# Fitting a minibinder to a tetratricopeptide repeat protein

How do you cover a surface that mixes oily and aromatic side chains with charges of both signs? Burying the first kind can pay, but burying a charge without a partner is costly. That is the problem posed by this site on a bacterial tetratricopeptide repeat protein.

Here is the target: MALSLGADLEERFLAIAKRGRTAWLTGDIAEAEHHFLEGWGMIPEPKSAYDYGQMSSYGIAVFYRDTAQFEKAKEWAAMARNTYGEGEASTEYMDELAATIEFESGNLDAAFALFEPQYRKYGRRVFEGHKKEFIDFIKSRKKTG

And here is our starting binder, 63 residues long: DEEKEEFKKRLERLEKFWEAMGSEDLRNAARHIVKKFLEDFGVDVDDFDDKFDFDDFIKIFKK

Predicted starting complex, target first:
């Protein structure tokens, strides 16, 4: 059962997330980072008890991935594994995230190893929401592998 | 009942967060939450992506 932040804290957390997103869209990467990390800090310990802790760690990993800060993206993907916890669905979701980080950083063998089992298990629908370049990469490696 | 209400609250938090972030990953995040929920109830999720329409599912829970 996920814990609630309460209405006041939730409102403040979501407002900080919005500021981070706005800064990101305007190209102020340092300000976006500051806001996202501030939001993470607002969530009580243990972070894994809160849906927003899970989503915050995931969002930060995506932010670092999409701003080409790959070492930080990997650190926060590991944080997201901790906040999402164990279980097949959580592990698959975190492997999916990690695969995209490896792909964007150029570690193509690692990216394929992380993602291919899910493509084999679930088929083409696992590609929903992913970039065309990533999808083409996975399909290309599957054909030659 | 109580488990369904908890699931609806989790979906609501997901929607609020993705609205704040403006992310296009909403469908994948929702898919994960639904898949985890079904696993917790012992439902086989191996064919989940082939048989499940997220848009129809979300409509049911938004009513």
């Amino acid at each position: 059962m996920a814990l609630s932040l309460g209405a006041d804290l939730e409102e403040r957390f979501l407002a900080i997330a919005k500021r981070g997103r706005t800064a990101w869209l305007t190209g102020d990467i340092a300000e976006a980072e500051h806001h996202f990390l501030e939001g993470w800090g607002m969530i009580p310990e243990p972070k894994s008890a809160y849906d927003y802790g899970q989503m915050s760690s995931y969002g930060i990993a995506v932010f670092y991935r999409d701003t080409a800060q790959f070492e930080k993206a990997k650190e926060w993907a590991a944080m997201a594994r901790n906040t999402y916890g164990e279980g097949e669905a959580s592990t698959e979701y975190m492997d999916e995230l990690a695969a995209t980080i490896e792909f964007e950083s150029g570690n193509l063998d690692a990216a394929f190893a992380l993602f291919e089992p899910q493509y084999r298990k679930y088929g083409r629908r696992v590609f929903e929401g992913h970039k065309k370049e990533f999808i083409d990469f996975i399909k290309s490696r599957k054909k030659t592998g | 009942d109580e488990e369904k209400e908890e699931f609806k609250k989790r979906l609501e938090r997901l929607e609020k967060f993705w609205e704040a972030m403006g992310s296009e990953d909403l469908r994948n995040a929702a898919r994960h939450i639904v898949k985890k929920f079904l696993e917790d109830f012992g439902v086989d999720v191996d064919d989940f992506d082939d048989k499940f329409d997220f848009d129809d599912f979300i409509k049911i829970f938004k009513k």

All the structures and binding effects we discuss are computed, and however plausible, none has been measured. Each round changes the binder and compares the result with the current lead, the best design so far.

## Around the binder's first helix

We begin with Lys16→Asn + Asp25→Lys + Asp49→Glu, and predicted recognition of the target is poorer. In the first helix, Asn16 still touches the target's Leu14 but lacks the charge for lysine's salt bridge to Glu10. Lys25, in the second helix, meets the target's Trp24, while Glu49, in the following loop, loses a backbone hydrogen bond to its Arg125. Either loss could contribute.

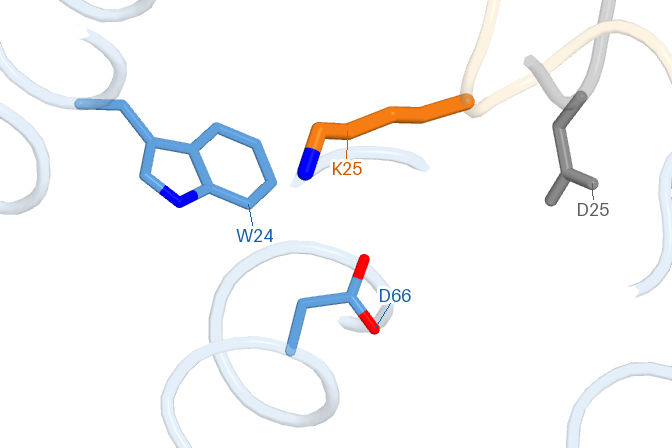
Asp25→Lys near target Trp24 and Asp66, with the old binder laid onto the new pose, the old side chain gray, the new orange and target residues blue. Each close-up shows one of several predicted models, with close polar atoms joined by dashes; the text follows the consensus of the predictions, so the two can differ.

The Phe17→Val + Met21→Leu variant loses a great deal of predicted affinity, and no reliable complex emerges. In the current lead, Phe17 rests against the target's Phe13, Tyr52 and Met55, and Met21 against its Ala17 and Phe36. Valine may be too short to replace that ring, though this round cannot separate the changes.

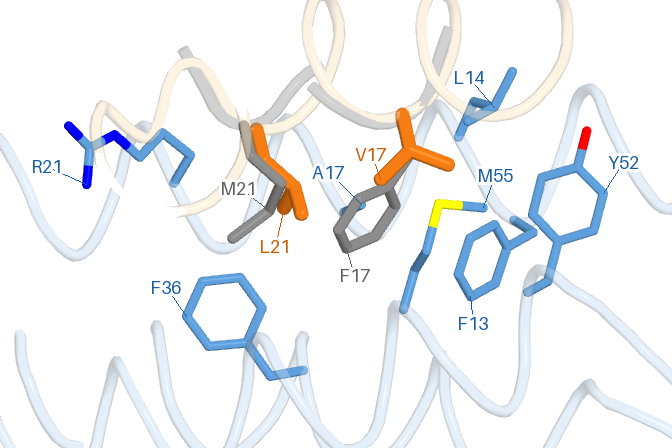
Phe17→Val + Met21→Leu with target Phe13, Phe36, Tyr52 and Met55.

Should Lys16→Tyr + Gly22→Asn be adopted, we expect the target to be held far more weakly. The placement is too uncertain to read contacts from. Tyrosine cannot supply Lys16's salt bridge, and asparagine may suit the turn less well than Gly22, whose backbone bonds to the target's Arg21.

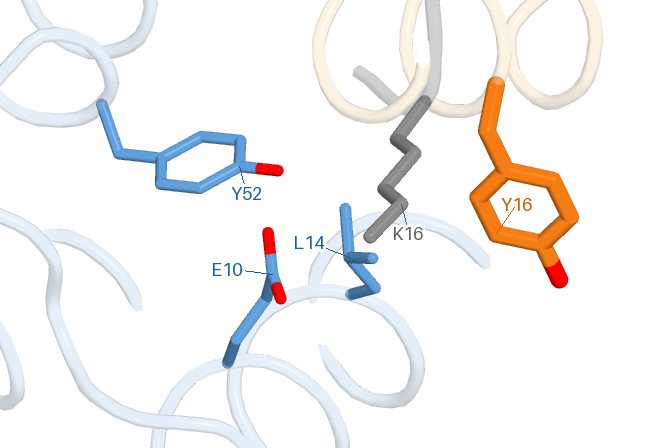
Lys16→Tyr with target Glu10, Leu14 and Tyr52.

With Arg10→Lys + Ser23→Pro, predicted affinity increases. Lys10 still touches the target's Asp51, though without arginine's salt bridge. At the start of the second helix, where serine had no lasting contact, Pro23 meets the target's Gly59 and Val62. Proline often suits a helix's first turn, so packing and stiffening may both help. We carry both changes forward.

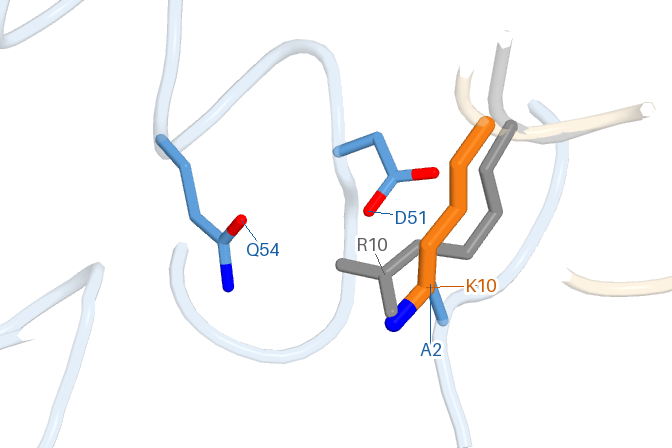
Arg10→Lys with target Ala2, Asp51 and Gln54.

## The binder's long loop and other contacts

On Lys35→Ile + Asp49→Tyr + Asp50→Gln, computed binding stays put. Ile35, in the second helix, lies against the target's Tyr122 as lysine did. In the loop, Tyr49 and Gln50 add hydrogen bonds with its Arg125. The extra contacts bring no evident benefit, and the current lead stands.

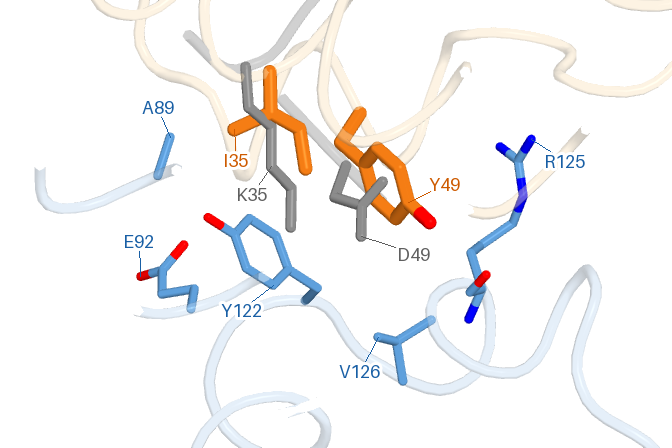
Asp49→Tyr + Lys35→Ile with target Glu92, Tyr122 and Arg125.

Introducing Glu6→Lys + Phe52→Lys + Asp53→Ser disfavors binding in the prediction. Position 6, in the first helix, only grazes the target's Met1 either way. Loop residues 52 and 53 both let go of its Arg125, costing Phe52's backbone hydrogen bond. Losing that phenylalanine might also unsettle the binder's fold.

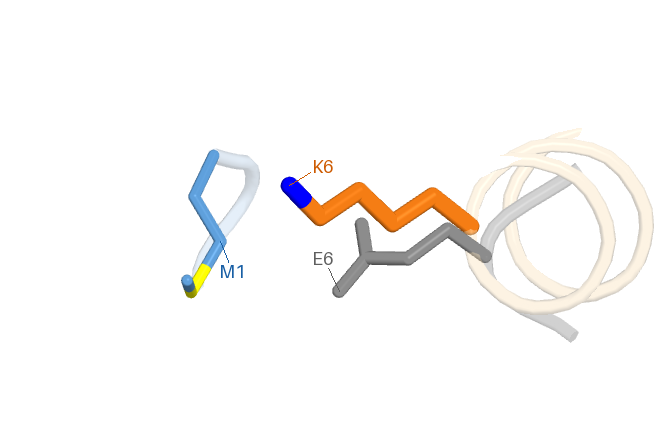
Glu6→Lys beside target Met1.

In the Phe17→Tyr + Asp46→Phe + Asp49→Glu variant, predicted recognition is intact. Tyr17 keeps the ring's contacts with the target's Phe13, Tyr52, Met55 and Ser56, suggesting room for a hydroxyl. In the loop, Phe46 trades a salt bridge to the target's Lys121 for packing on Tyr122 and Arg125, while Glu49 approaches its like-charged Glu128. We keep the current lead.

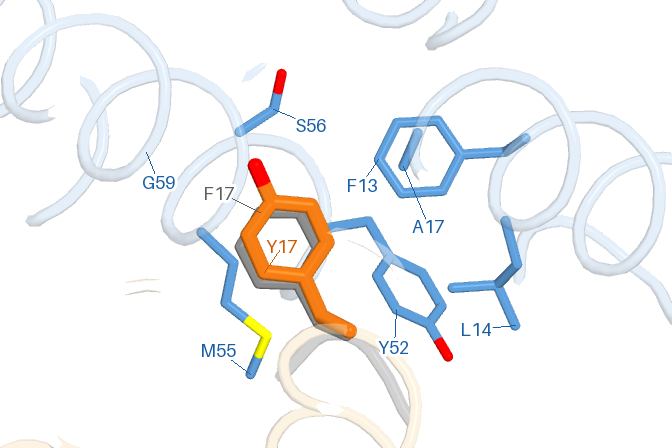
Phe17→Tyr with target Phe13, Tyr52, Met55 and Ser56.

## The target's hydrophobic patch and its rim

The Arg13→Leu + Phe17→Leu + Arg31→Glu variant loses much of its predicted affinity, with no trustworthy pose. Three features go together: the aromatic ring, Arg13's salt bridge from the first helix to the target's Asp51, and Arg31, which reaches from the second helix to the backbone of its Arg125 and Glu128. We cannot apportion the loss.

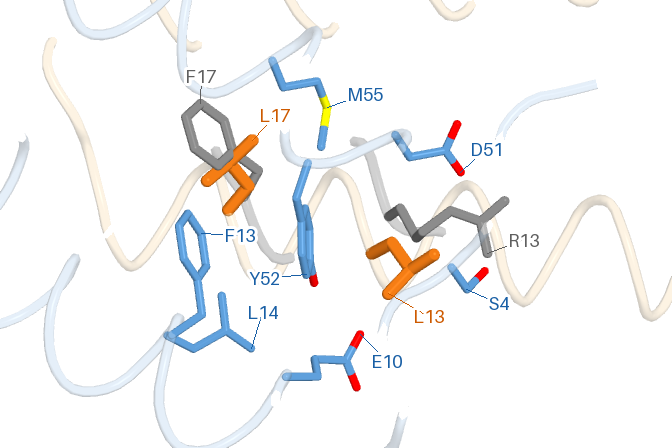
Phe17→Leu + Arg13→Leu with target Phe13, Asp51, Tyr52 and Met55.

If we adopt Leu14→Ser + Met21→Leu + Asp25→Glu, the target is predicted to be held more tightly. Ser14 largely gives up leucine's contact with the target's Met55. Leu21 keeps methionine's packing on Phe36 and Gly59 and adds a backbone hydrogen bond to the target's Arg21. The longer Glu25 reaches its Val62 and pairs with Arg65, a plausible source of the gain. All three enter the current lead, and leucine's acceptance here points to Val17 as the earlier pair's problem.

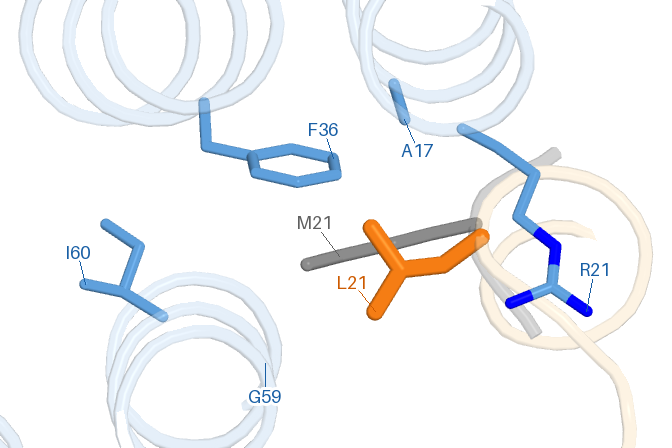
Met21→Leu with target Ala17, Arg21, Phe36 and Gly59.

For Arg13→Ile + Leu21→Arg, predicted affinity decreases sharply, and the binder finds no dependable position. Isoleucine cannot pair with the target's Asp51. The new arginine would also bring a charge to the target's Phe36, close to that chain's own Arg21. Either could be costly.

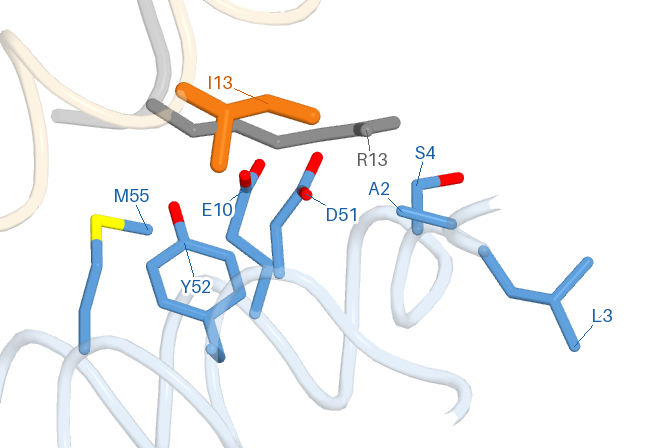
Arg13→Ile with target Asp51, Tyr52 and Met55.

## The second helix and flanking contacts

As for Arg27→Phe + Asp49→Met, predicted binding holds steady. Phe27, in the second helix, lies on the target's Glu128 and Gly129 just as arginine did, and Met49 makes fuller contact with its Tyr122. Charge seems dispensable at these two positions, but we retain the current lead.

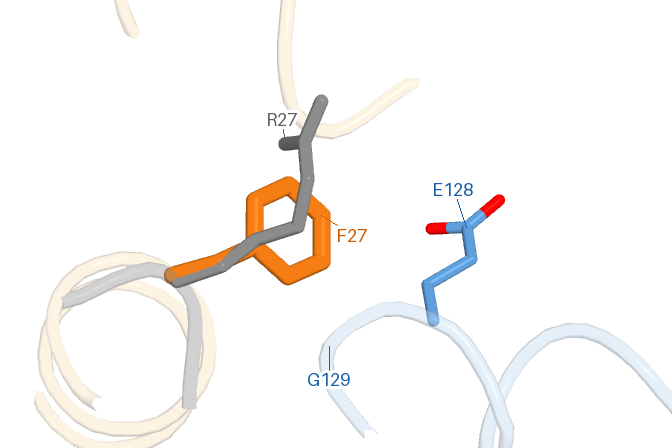
Arg27→Phe with target Glu128 and Gly129.

Placing Arg13→Gln + Lys16→Arg + Lys35→Asp in the interface works against predicted binding. Gln13 offers the target's Asp51 a hydrogen bond in place of a salt bridge. Arg16 preserves the pairing with its Glu10 but leaves Leu14, and Asp35 switches partners from its Glu92 to Arg125. The weaker link to Asp51 is one possible explanation.

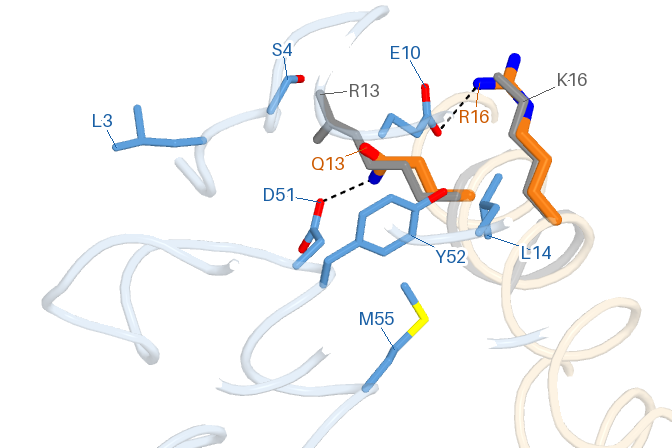
Arg13→Gln + Lys16→Arg with target Glu10, Leu14 and Asp51.

In the Arg27→Phe + Asn28→Lys + Val45→Ala variant, modelled recognition is essentially unchanged. Phe27 stays on the target's Glu128, and Ala45, in the loop, still reaches its Tyr122. Lys28 preserves asparagine's contacts with the target's Gly129 and His130 but brings a positive charge near Arg65. None is carried forward.

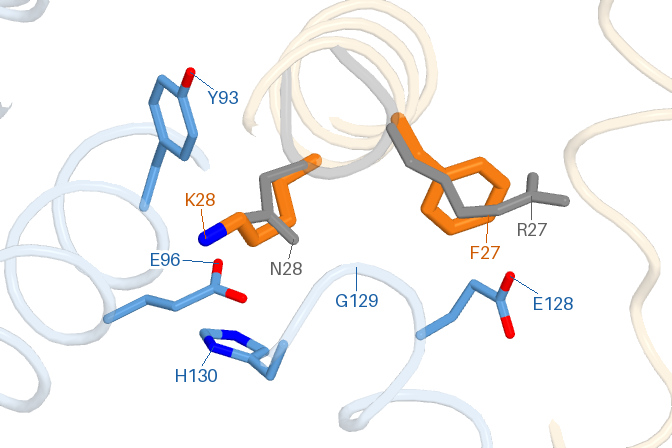
Asn28→Lys + Arg27→Phe with target Glu128, Gly129 and His130.

The Asn28→Lys + Ala29→His variant keeps its predicted affinity. Alanine only brushed the target's Tyr93, whereas histidine reaches from the second helix to Met55, Tyr84 and Tyr93, hydrogen-bonding to Tyr84. Lys28 also touches the target's Glu96. But the binder's Leu21 and Glu24 lose their bonds to the target's Arg21, perhaps cancelling any gain. The current lead remains.

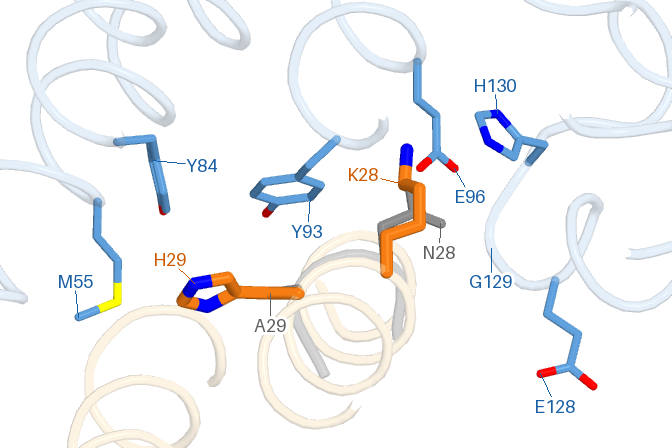
Asn28→Lys + Ala29→His with target Tyr84, Tyr93, Glu96 and His130.

Should we take Asn28→Lys + Asp46→Ala + Lys62→Leu, the predicted hold on the target is tighter, and this becomes the current lead. Lys28 sits much as in the previous two rounds, and position 62, in the third helix, makes no lasting target contact. Ala46 gives up a salt bridge but packs on the target's Lys121 and Tyr122, removing an acid from beside Glu88 and Glu92. That relief may help, though Phe46 also removed the acid in a variant that gained nothing.

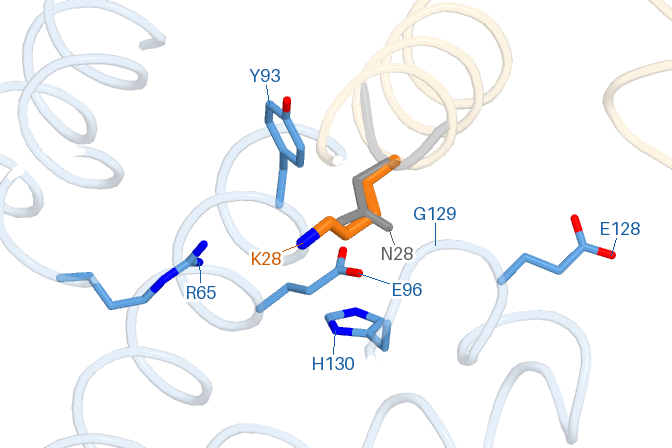
Asn28→Lys with target Arg65, Gly129 and His130.

## The surface around the target's Tyr52 and Phe36

With Glu6→Trp + Lys16→Gln + Phe17→Glu, computed affinity falls steeply. Trp6 loses glutamate's contacts with the target's Met1 and Ala2, and Gln16 loses the bridge to Glu10. Glu17 hydrogen-bonds to the target's Tyr52 but abandons Phe13, Ser56 and Gly59. A carboxylate is probably a poor occupant for this largely nonpolar patch.

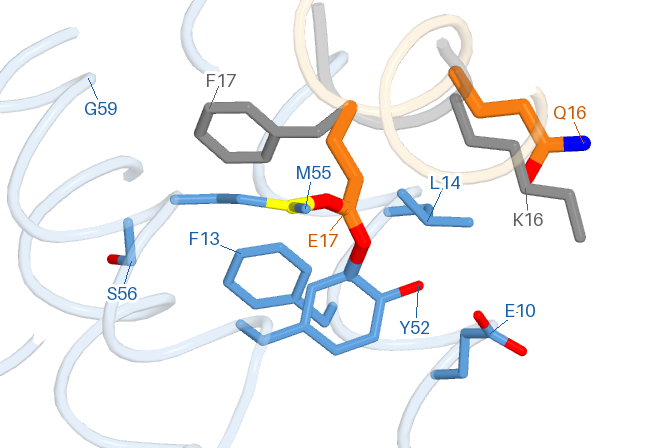
Phe17→Glu + Lys16→Gln with target Glu10, Phe13, Tyr52 and Met55.

On Phe17→Ile + Lys28→His + Phe52→Asn, predicted binding goes far down. Of the ring's partners, Ile17 keeps only the target's Tyr52 and Met55, suggesting that shape matters as well as oiliness. His28 gains a hydrogen bond to the target's Glu96, while Asn52 loses a marginal contact with Arg125.

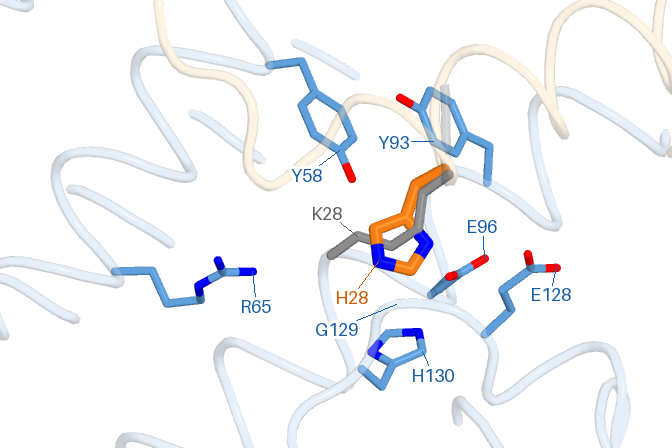
Lys28→His with target Glu96, Gly129 and His130.

Bringing in Arg13→Phe + Arg31→Asn + Asp53→His strongly disfavors predicted binding. Phe13 on the binder packs on the target's Glu10, Leu14, Tyr52 and Met55 but cannot bridge to Asp51. Asn31 loses arginine's pairing with the target's Glu96. Both Asn31 and His53 hydrogen-bond to its Glu128, apparently too little to replace the lost salt bridges.

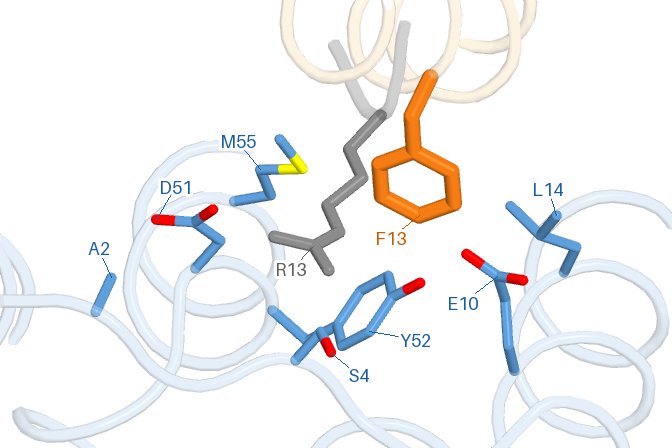
Arg13→Phe with target Glu10, Leu14, Asp51 and Tyr52.

In the Leu21→Ile + Lys36→Ala variant, predicted recognition is preserved. Ile21 keeps the contact with the target's Phe36 and the backbone bond to its Arg21, exchanging Gly59 for Ala17. Ala36, in the second helix, nearly loses lysine's contact with the target's Ala89. Neither change is kept.

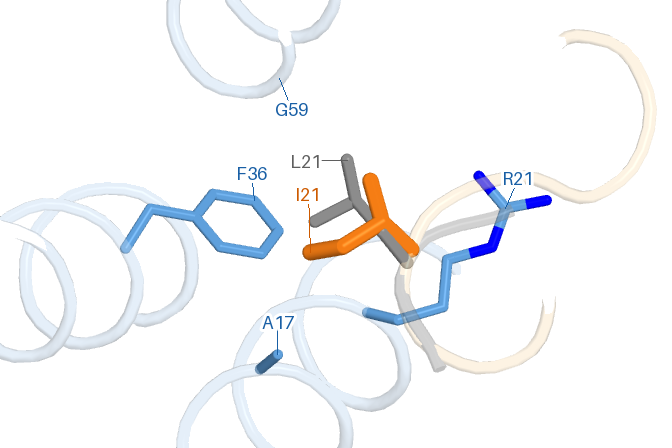
Leu21→Ile with target Ala17, Arg21, Phe36 and Gly59.

## What this target asks of a binder

The best design carries Arg10→Lys + Leu14→Ser + Met21→Leu + Ser23→Pro + Asp25→Glu + Asn28→Lys + Asp46→Ala + Lys62→Leu. It is predicted to bind far better than the start, with a confidently modelled interface.

Its sequence is: DEEKEEFKKKLERSEKFWEALGPEELRKAARHIVKKFLEDFGVDVADFDDKFDFDDFIKIFLK

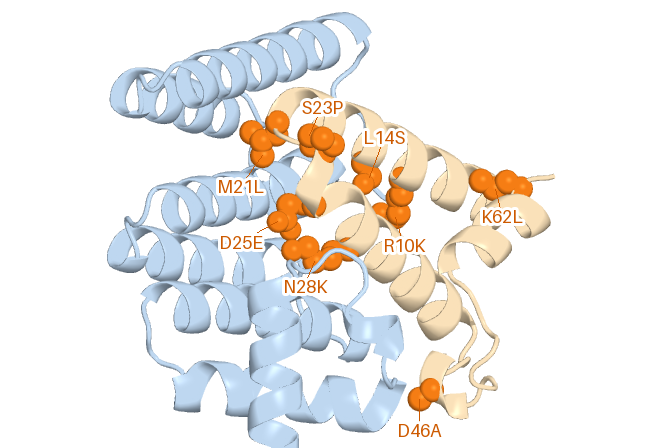
The final complex, with the target pale blue, the binder pale orange and side chains that differ from the start as orange spheres.

Since every round combines changes, our conclusions are inferences. The predictions favor an aromatic ring at binder position 17, phenylalanine or tyrosine, against the target's Phe13, Tyr52 and Met55. At position 21 they favor a medium-sized hydrophobic side chain, such as leucine or isoleucine, against its Phe36.

Around that center, they favor complementary charges: the binder's Arg13 with the target's Asp51, Lys16 with Glu10, Glu25 with Arg65, and Arg31 with Glu96. Proline at binder position 23 and alanine at 46 accompany predicted gains, while positions 27, 28 and 49 accept varied side chains.

They argue against an aliphatic or acidic residue at 17, arginine at 21, and removing the positive charge from 13, 16 or 31. Added contacts at the edges are not expected to make up for those losses.